Designing a minibinder against Spiroplasma endoribonuclease YbeY

The starting design is a 78-residue minibinder that lays its second and third helices against endoribonuclease YbeY from Spiroplasma. All structures and binding effects here are model predictions, and experiments might show otherwise.

Target: MQNLSFSNSTSLDLLEFQFLYEEIYAAAINTLSIKKPVLLSVNFIDKDEALNLNSYFRSKNYVPDVLSFPAELSDFSSILSEDEISEIGDIFICYDEALNKSKRYQHSIREEMAFLFVHGFLHLLGYDHEKSSLDEKVMFELQDSILLKIGISYNIVFDELDYLRG

Starting binder: DDDDDLEDLLELFRALAAFNPDDADDPFEVLEKLFERIVESAEKNGNPRQARRRILRFIGMFLDMLDRRRKEEEEKER

A model of the two together, with the target as the first chain:
């Protein structure tokens, strides 16, 4: 069953990250004890599309590495099950900006791409690191727990915290 | 029949773009291309209901963006 719907509007071959994201999805379902299927899309985009979406829908004029767009009634989606399936939203990932970030904060591209997906996934589920420092701690601890199940340890650096909060 | 609904949504969005020419080219073109990819994926994977919900969400976000731009223009005129 395709719980992750992938699209790729870039010229890049990103199939290895589709396999990676299926592994992270399974780890997240297990870690969070999610009992109903959740559906989401992952959309690989180039820098121009990323900039445009960020400008149009976030009013920000820089190239993001990830954008997530929750389905508006995520909590209601879990109770409005059509076959007990909940659609939680869309994640857009810009590989080129992820690569820039990985070099800047000294992560491998695999670690960076994994972090972006788990970060976007938790945001679609309603976790929000910008509400309070307690919510930030909970979200990052969940991210660490999920990533460690697939053998990834992601160390957030101080400068990166400003980027993630911003 | 669900495929017909998706094509109707695309035609509606294209008609909406024709009525909003002032700032239409960039955001309408970007979203039209996104919607075409969503429809193509739905044809390949058999998820037309999900595709419809996604397109409707983005149309709603687009209308909110247009409303925000109108309010921002009103603020600049003060």

On binder helix 2, Pro27, Val30, Leu31 and Leu34 cover a target surface that includes Tyr56, Phe57 and Phe92. On helix 3, Phe58 and Met61 meet target Phe69, while Arg53, Arg54 and Arg57 face the target's acidic Glu87 and Asp90. Each mutant is built on the running best, initially this design, and compared with it. Every swap is in the binder.

1. Q: Asp23, on helix 2, has no lasting contact with the target. Does Asp23 to Val tighten or loosen the modelled complex? A: Neither; predicted binding is about the same, and the swap is dropped. Valine also stays clear of the target, which probably explains the indifference.

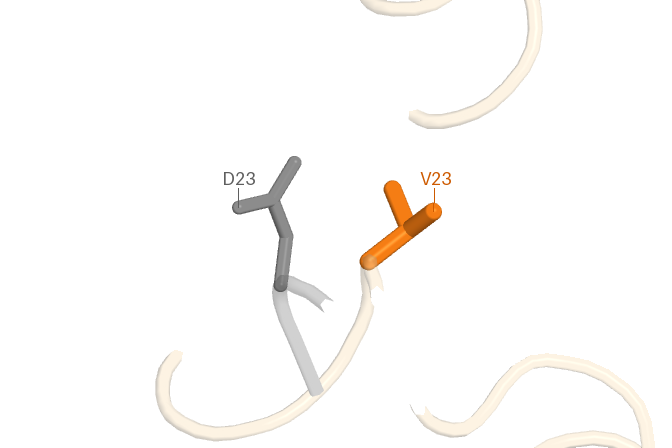
Asp23 to Val has no target residue near enough to draw; close-ups show old side chains in gray, new ones in orange and target residues in blue. Throughout, dashed lines are the polar contacts of just the one model drawn; the description keeps to bonds found in a majority of the models.

2. Q: Phe58, on helix 3, rests against target Phe69, Asp90 and Phe92. How does Phe58 to Lys affect predicted recognition? A: It suffers badly in the model, which no longer places the binder reliably. Lysine could in principle pair with Asp90, but a charged amine is probably a poor substitute for a ring between two aromatics.

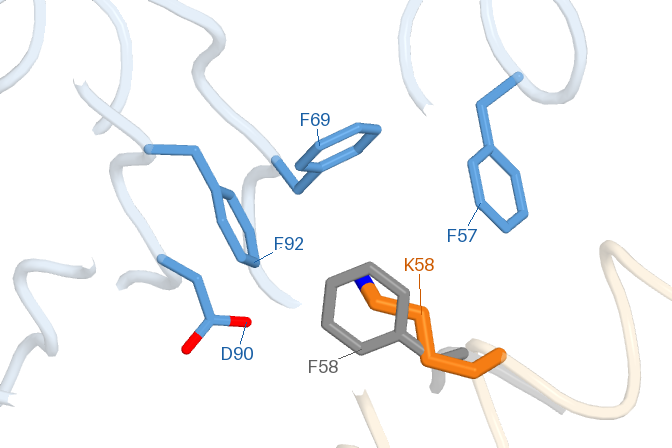
Phe58 to Lys is shown with target Phe57, Phe69, Asp90 and Phe92.

3. Q: Pro27, on helix 2, leans on target Tyr56. Is modelled binding preserved with Pro27 to Ala? A: No, it is predicted to fall. Alanine still meets Tyr56, and binder Asp26 now packs there too, while binder Val30 trades Tyr56 for target Glu49. Proline's rigid ring may set the local shape.

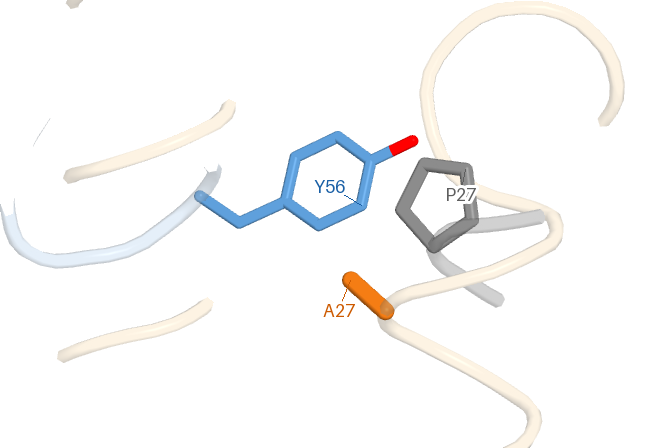
Pro27 to Ala is shown beside target Tyr56.

4. Q: Leu34, on helix 2, lies against target Phe92. Does computed binding go down after Leu34 to Gly? A: Yes, the prediction drops sharply, and no dependable bound arrangement emerges. Glycine likely leaves the ring uncovered and makes the helix less stable.

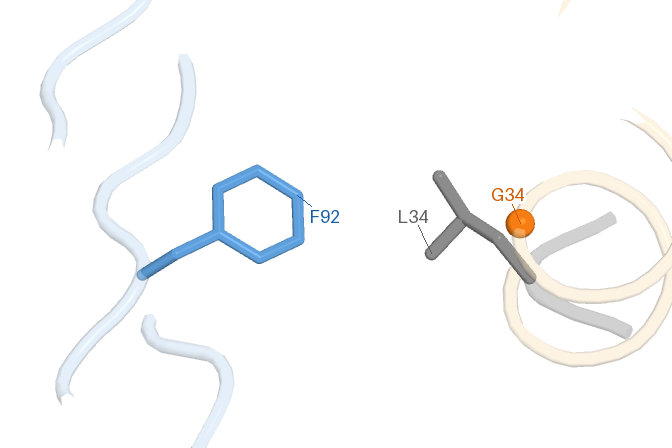
Leu34 to Gly is shown beside target Phe92.

5. Q: Arg37, on helix 2, contacts target Ser9 and forms a salt bridge with Glu49. Will Arg37 to Ser let the modelled binder engage more strongly? A: No, predicted engagement is far weaker. Serine only grazes target Ser7, Asn8 and Ser9, and binder Val30 again exchanges target Tyr56 for Glu49. Serine seems too short to span this polar patch.

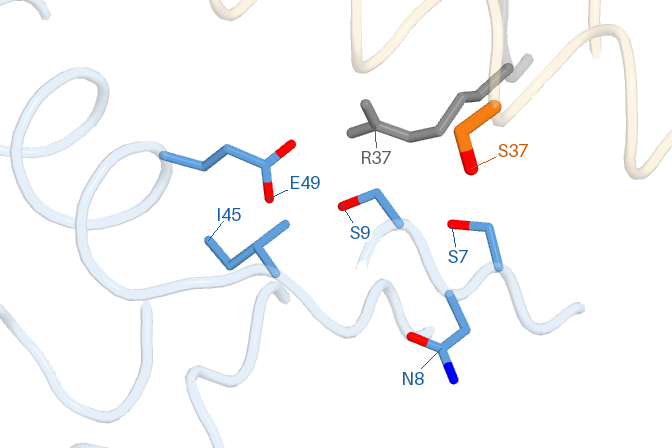
Arg37 to Ser is shown with target Ser7, Asn8, Ser9, Ile45 and Glu49.

6. Q: Asp26, on helix 2, makes a backbone hydrogen bond to target Tyr56. Does Asp26 to Gly tighten or loosen the modelled complex? A: It tightens the predicted complex, and this mutant becomes the running best. Glycine merely brushes Tyr56, and binder Met65 leaves that ring, so the contacts do not explain the gain. Extra backbone freedom may help.

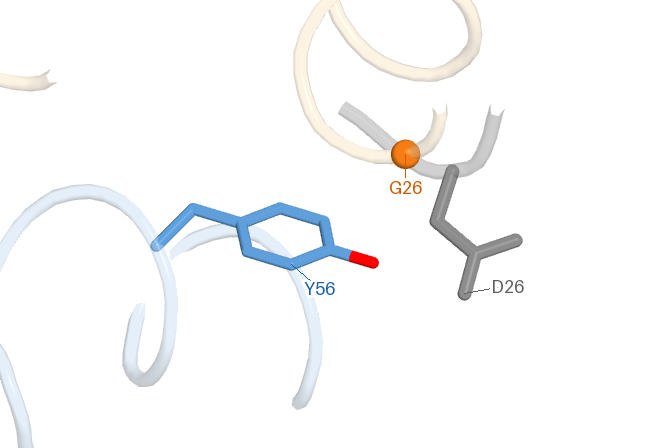
Asp26 to Gly is shown beside target Tyr56.

7. Q: Leu31, on helix 2, sits against target Phe57. What does Leu31 to Gly do to modelled recognition? A: Predicted recognition suffers greatly. Glycine loses touch with the target, and binder Val30 leaves target Leu53. Binder Phe62 now meets Phe57, but apparently cannot make up for leucine's nonpolar bulk and support of the helix.

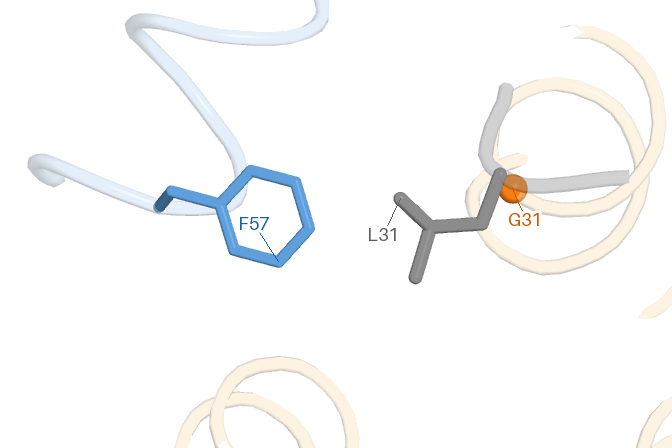
Leu31 to Gly is shown beside target Phe57.

8. Q: On helix 2, Pro27 touches target Tyr56, Lys33 has no regular partner, and Arg37 reaches target Ser9 and Glu49. Is modelled binding preserved with Pro27 to Ala, Lys33 to Arg and Arg37 to Asn? A: No, a large loss is predicted. Ala27 keeps Tyr56 and Arg33 pairs with Glu49, but Asn37 only skims target Ser7 and Ser9. The alanine was costly earlier, and shortening residue 37 plausibly adds to the cost.

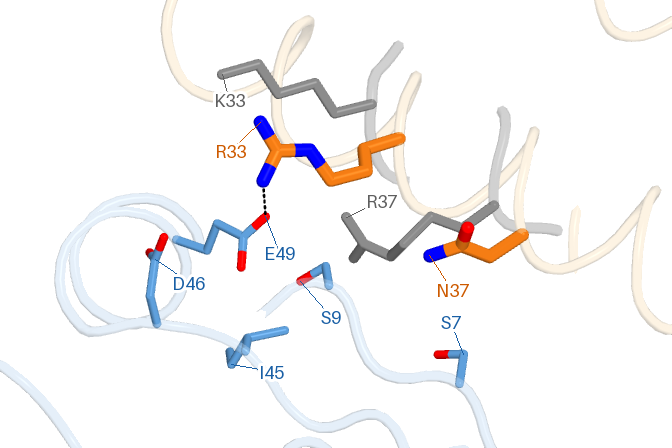
Arg37 to Asn and Lys33 to Arg are shown with target Ser7, Ser9, Ile45, Asp46 and Glu49.

9. Q: Lys33 holds no steady contact with the target. Does computed binding go down after Lys33 to Arg alone? A: No, the prediction stays about level, and the running best stands. With binder Arg37 present, Arg33 forms no bridge to target Glu49, so the swap appears simply to exchange one free positive charge for another.

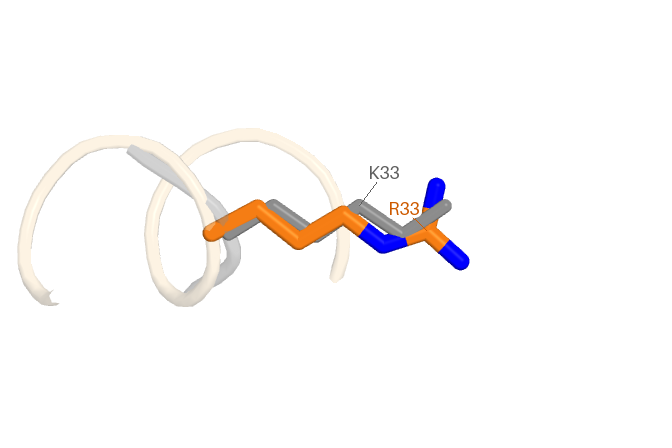
Lys33 to Arg is shown with no target residue near enough to draw.

10. Q: Pro27 rests on target Tyr56. Will Pro27 to Trp strengthen modelled engagement? A: No, it is predicted to be much weaker. Tryptophan still touches Tyr56, but binder Met65 loses target Phe57, and binder Arg68 loses its hydrogen bond to the Tyr56 backbone. Since small and large replacements both cost, proline's shape probably matters.

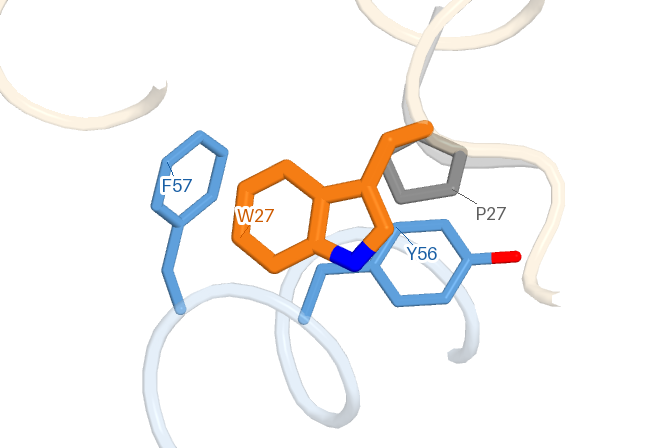
Pro27 to Trp is shown with target Tyr56 and Phe57.

11. Q: Leu31 touches target Phe57. On helix 3, Arg53 pairs with target Glu87, and Arg57 meets target Ala71 while bridging Glu87 and Asp90. Do Leu31 to Val, Arg53 to Phe and Arg57 to Glu tighten or loosen the modelled complex? A: They loosen it greatly in the model, leaving the binder's placement uncertain. Removing two positive charges and adding a negative one likely repels the acidic patch, although the shorter valine may contribute.

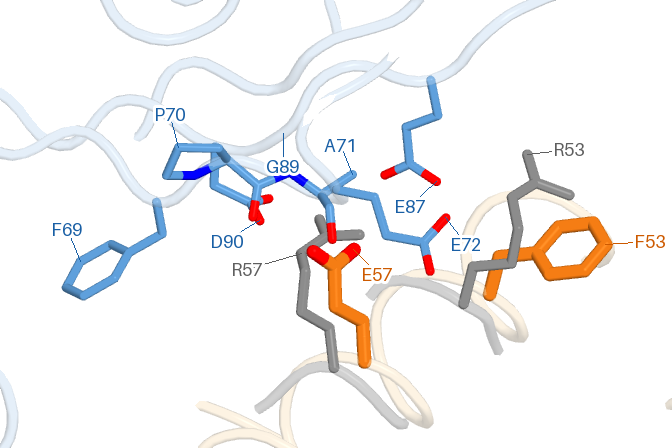
Arg57 to Glu and Arg53 to Phe are laid onto the earlier design's pose, near target Phe69, Ala71, Glu72, Glu87 and Asp90.

12. Q: Met65, on helix 3, lies on target Phe57. How does Met65 to Thr affect modelled recognition? A: Predicted recognition looks essentially the same, and the swap is not kept. The binder shifts, with threonine touching target Tyr56 and Phe57. Binder Arg37 loses its bridge to target Glu49 but gains Ser7, and binder Phe62 makes a backbone hydrogen bond to Tyr56. Gains and losses may cancel.

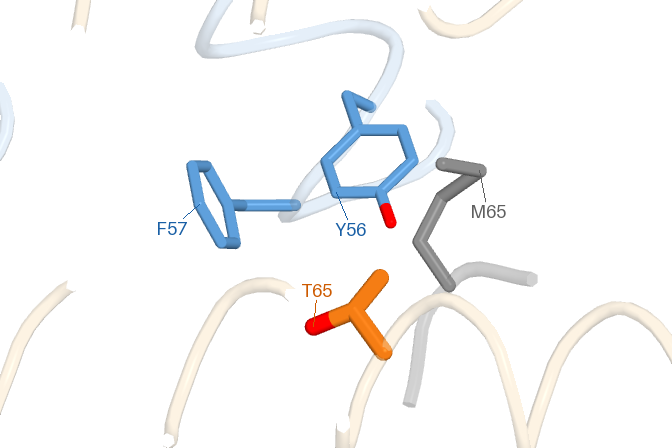
Met65 to Thr is shown with target Tyr56 and Phe57.

13. Q: Gly26 grazes target Tyr56, Phe58 contacts target Phe69, Asp90 and Phe92, and Arg68, on helix 3, hydrogen-bonds to the Tyr56 backbone. Is modelled binding preserved with Gly26 to Phe, Phe58 to Arg and Arg68 to Ser? A: No, predicted binding is greatly reduced, with no trustworthy placement. A charge at 58 echoes the lysine mutant, though any of these swaps could contribute.

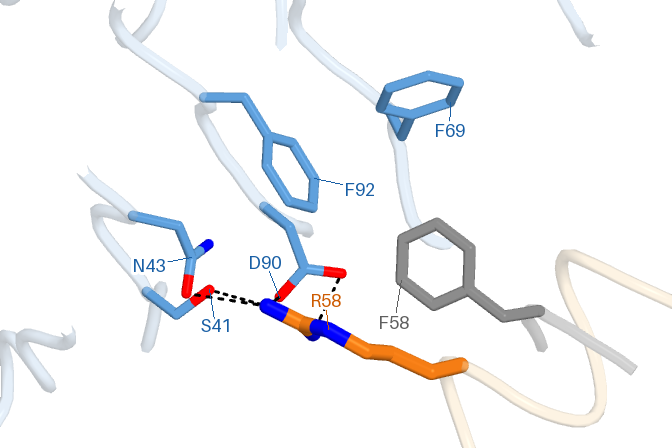
Phe58 to Arg is shown with target Ser41, Asn43, Phe69, Asp90 and Phe92.

14. Q: On helix 2, Lys33 has no stable partner and Ser41 brushes target Ser5. Gln50, on helix 3, lightly touches target Ser5, Leu39, Leu40 and Glu87. Does computed binding go down after Lys33 to Arg, Ser41 to Val and Gln50 to Tyr? A: No, it is predicted to rise, and all three swaps enter the running best. Arg33 stays free, and Val41 skims target Ser5, Phe6 and Ser7. Tyr50 settles against Leu39 and Glu87 and hydrogen-bonds to the backbone of the target's own Ser41. Its ring and hydroxyl plausibly suit this mixed surface, but the gain belongs to the set.

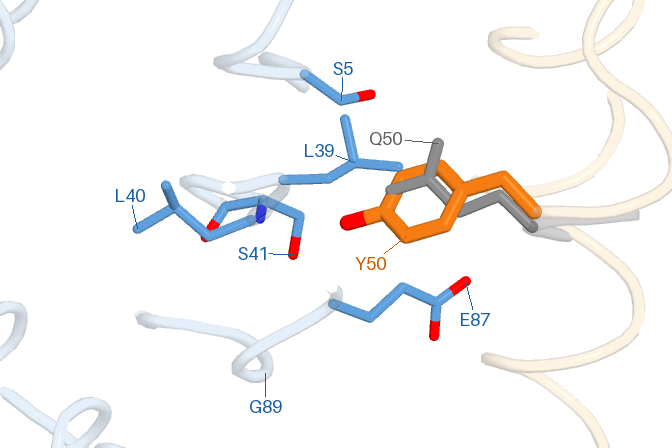
Gln50 to Tyr is shown with target Ser5, Leu39, Leu40, Ser41, Glu87 and Gly89.

15. Q: Arg37 meets target Ser9 and Glu49, Ala51 on helix 3 has no lasting contact, and Met65 touches target Phe57. Will Arg37 to Asn, Ala51 to Gln and Met65 to Val strengthen modelled engagement? A: No, it is predicted to weaken sharply. The binder shifts, and Val65 meets target Tyr56 and Phe57. Asn37 hardly reaches target Asn8 and Ser9, and Gln51 grazes target Ser5. Losing arginine is a likely cause, though it is not isolated here.

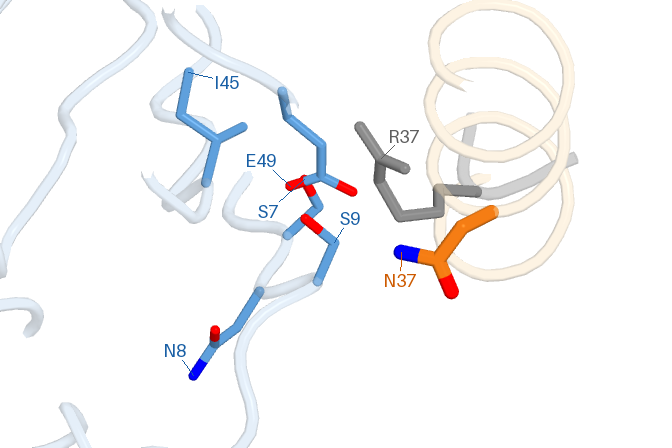
Arg37 to Asn is shown with target Ser7, Asn8, Ser9, Ile45 and Glu49.

16. Q: Leu66, on helix 3, makes no consistent target contact. Does Leu66 to Ala tighten or loosen the modelled complex? A: Neither; predicted binding holds about steady, and leucine stays. Ala66 makes a backbone hydrogen bond to target Tyr56, while binder Val30 leaves that ring and binder Arg37 loses its bridge to target Glu49. That bridge alone therefore seems not to explain arginine's value.

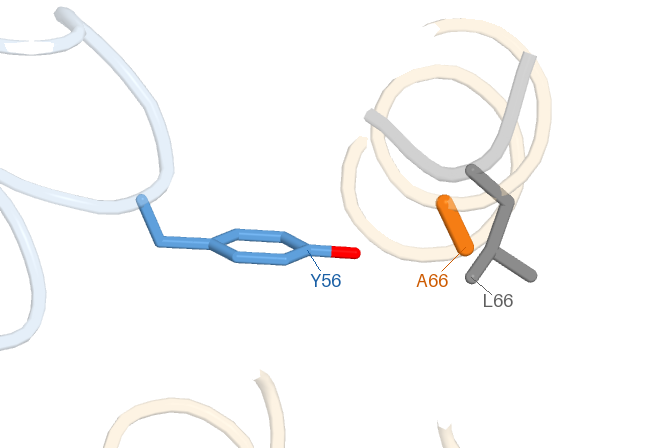
Leu66 to Ala is shown beside target Tyr56.

17. Q: Val30, on helix 2, nestles against target Asn52, Leu53 and Tyr56. What does Val30 to Thr do to modelled recognition? A: The prediction is essentially unchanged, so valine remains. Threonine keeps Leu53 and Tyr56, probably because it shares valine's branched shape.

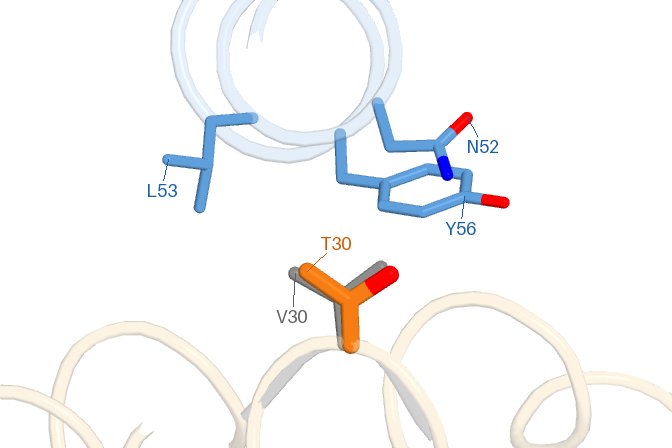
Val30 to Thr is shown with target Asn52, Leu53 and Tyr56.

18. Q: Val30 touches target Asn52, Leu53 and Tyr56, Arg37 meets target Ser9 and Glu49, and Lys44, also on helix 2, has no regular partner. Is modelled binding preserved with Val30 to Thr, Arg37 to Asn and Lys44 to Arg? A: No, it is predicted to fall steeply. Thr30 contacts Glu49 and Leu53, Asn37 only brushes target Ser7 and Ser9, and Arg44 stays clear. Threonine was tolerated alone and the swap at 44 is conservative, so suspicion falls on residue 37.

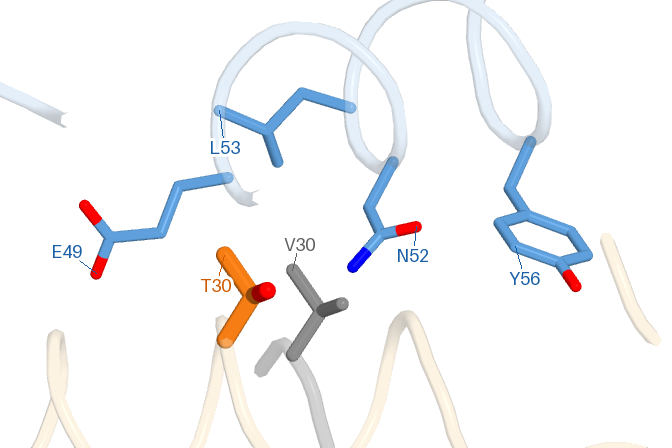
Val30 to Thr is shown with target Glu49, Asn52, Leu53 and Tyr56.

The overall best is mutant 14, which carries Asp26 to Gly, Lys33 to Arg, Ser41 to Val and Gln50 to Tyr. It is predicted to bind far better than the start, with a confidently modelled interface.

Final binder: DDDDDLEDLLELFRALAAFNPDDADGPFEVLERLFERIVEVAEKNGNPRYARRRILRFIGMFLDMLDRRRKEEEEKER

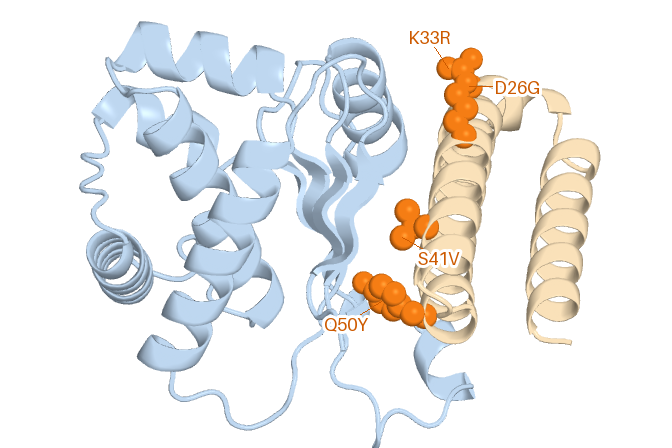
The final complex shows the target in pale blue and the binder in pale orange, with side chains that differ from the start as orange spheres.

Against this target, the predictions favor nonpolar side chains over its aromatic surface: binder Pro27 on target Tyr56, Leu31 on Phe57, Leu34 on Phe92, and Phe58 against Phe69 and Phe92. They favor a long arginine at binder position 37 and, on evidence from a combined mutant only, positive charges at 53 and 57 facing the acidic patch. Glycine is preferred to aspartate at 26, and Tyr50 is favored in company with Val41 and Arg33. Binder positions 30 and 65 tolerate threonine, while the single swaps at 23, 33 and 66 make little difference. The predictions argue against glycine at 31 or 34, positive charge at 58, alanine or tryptophan at 27, and short polar side chains at 37.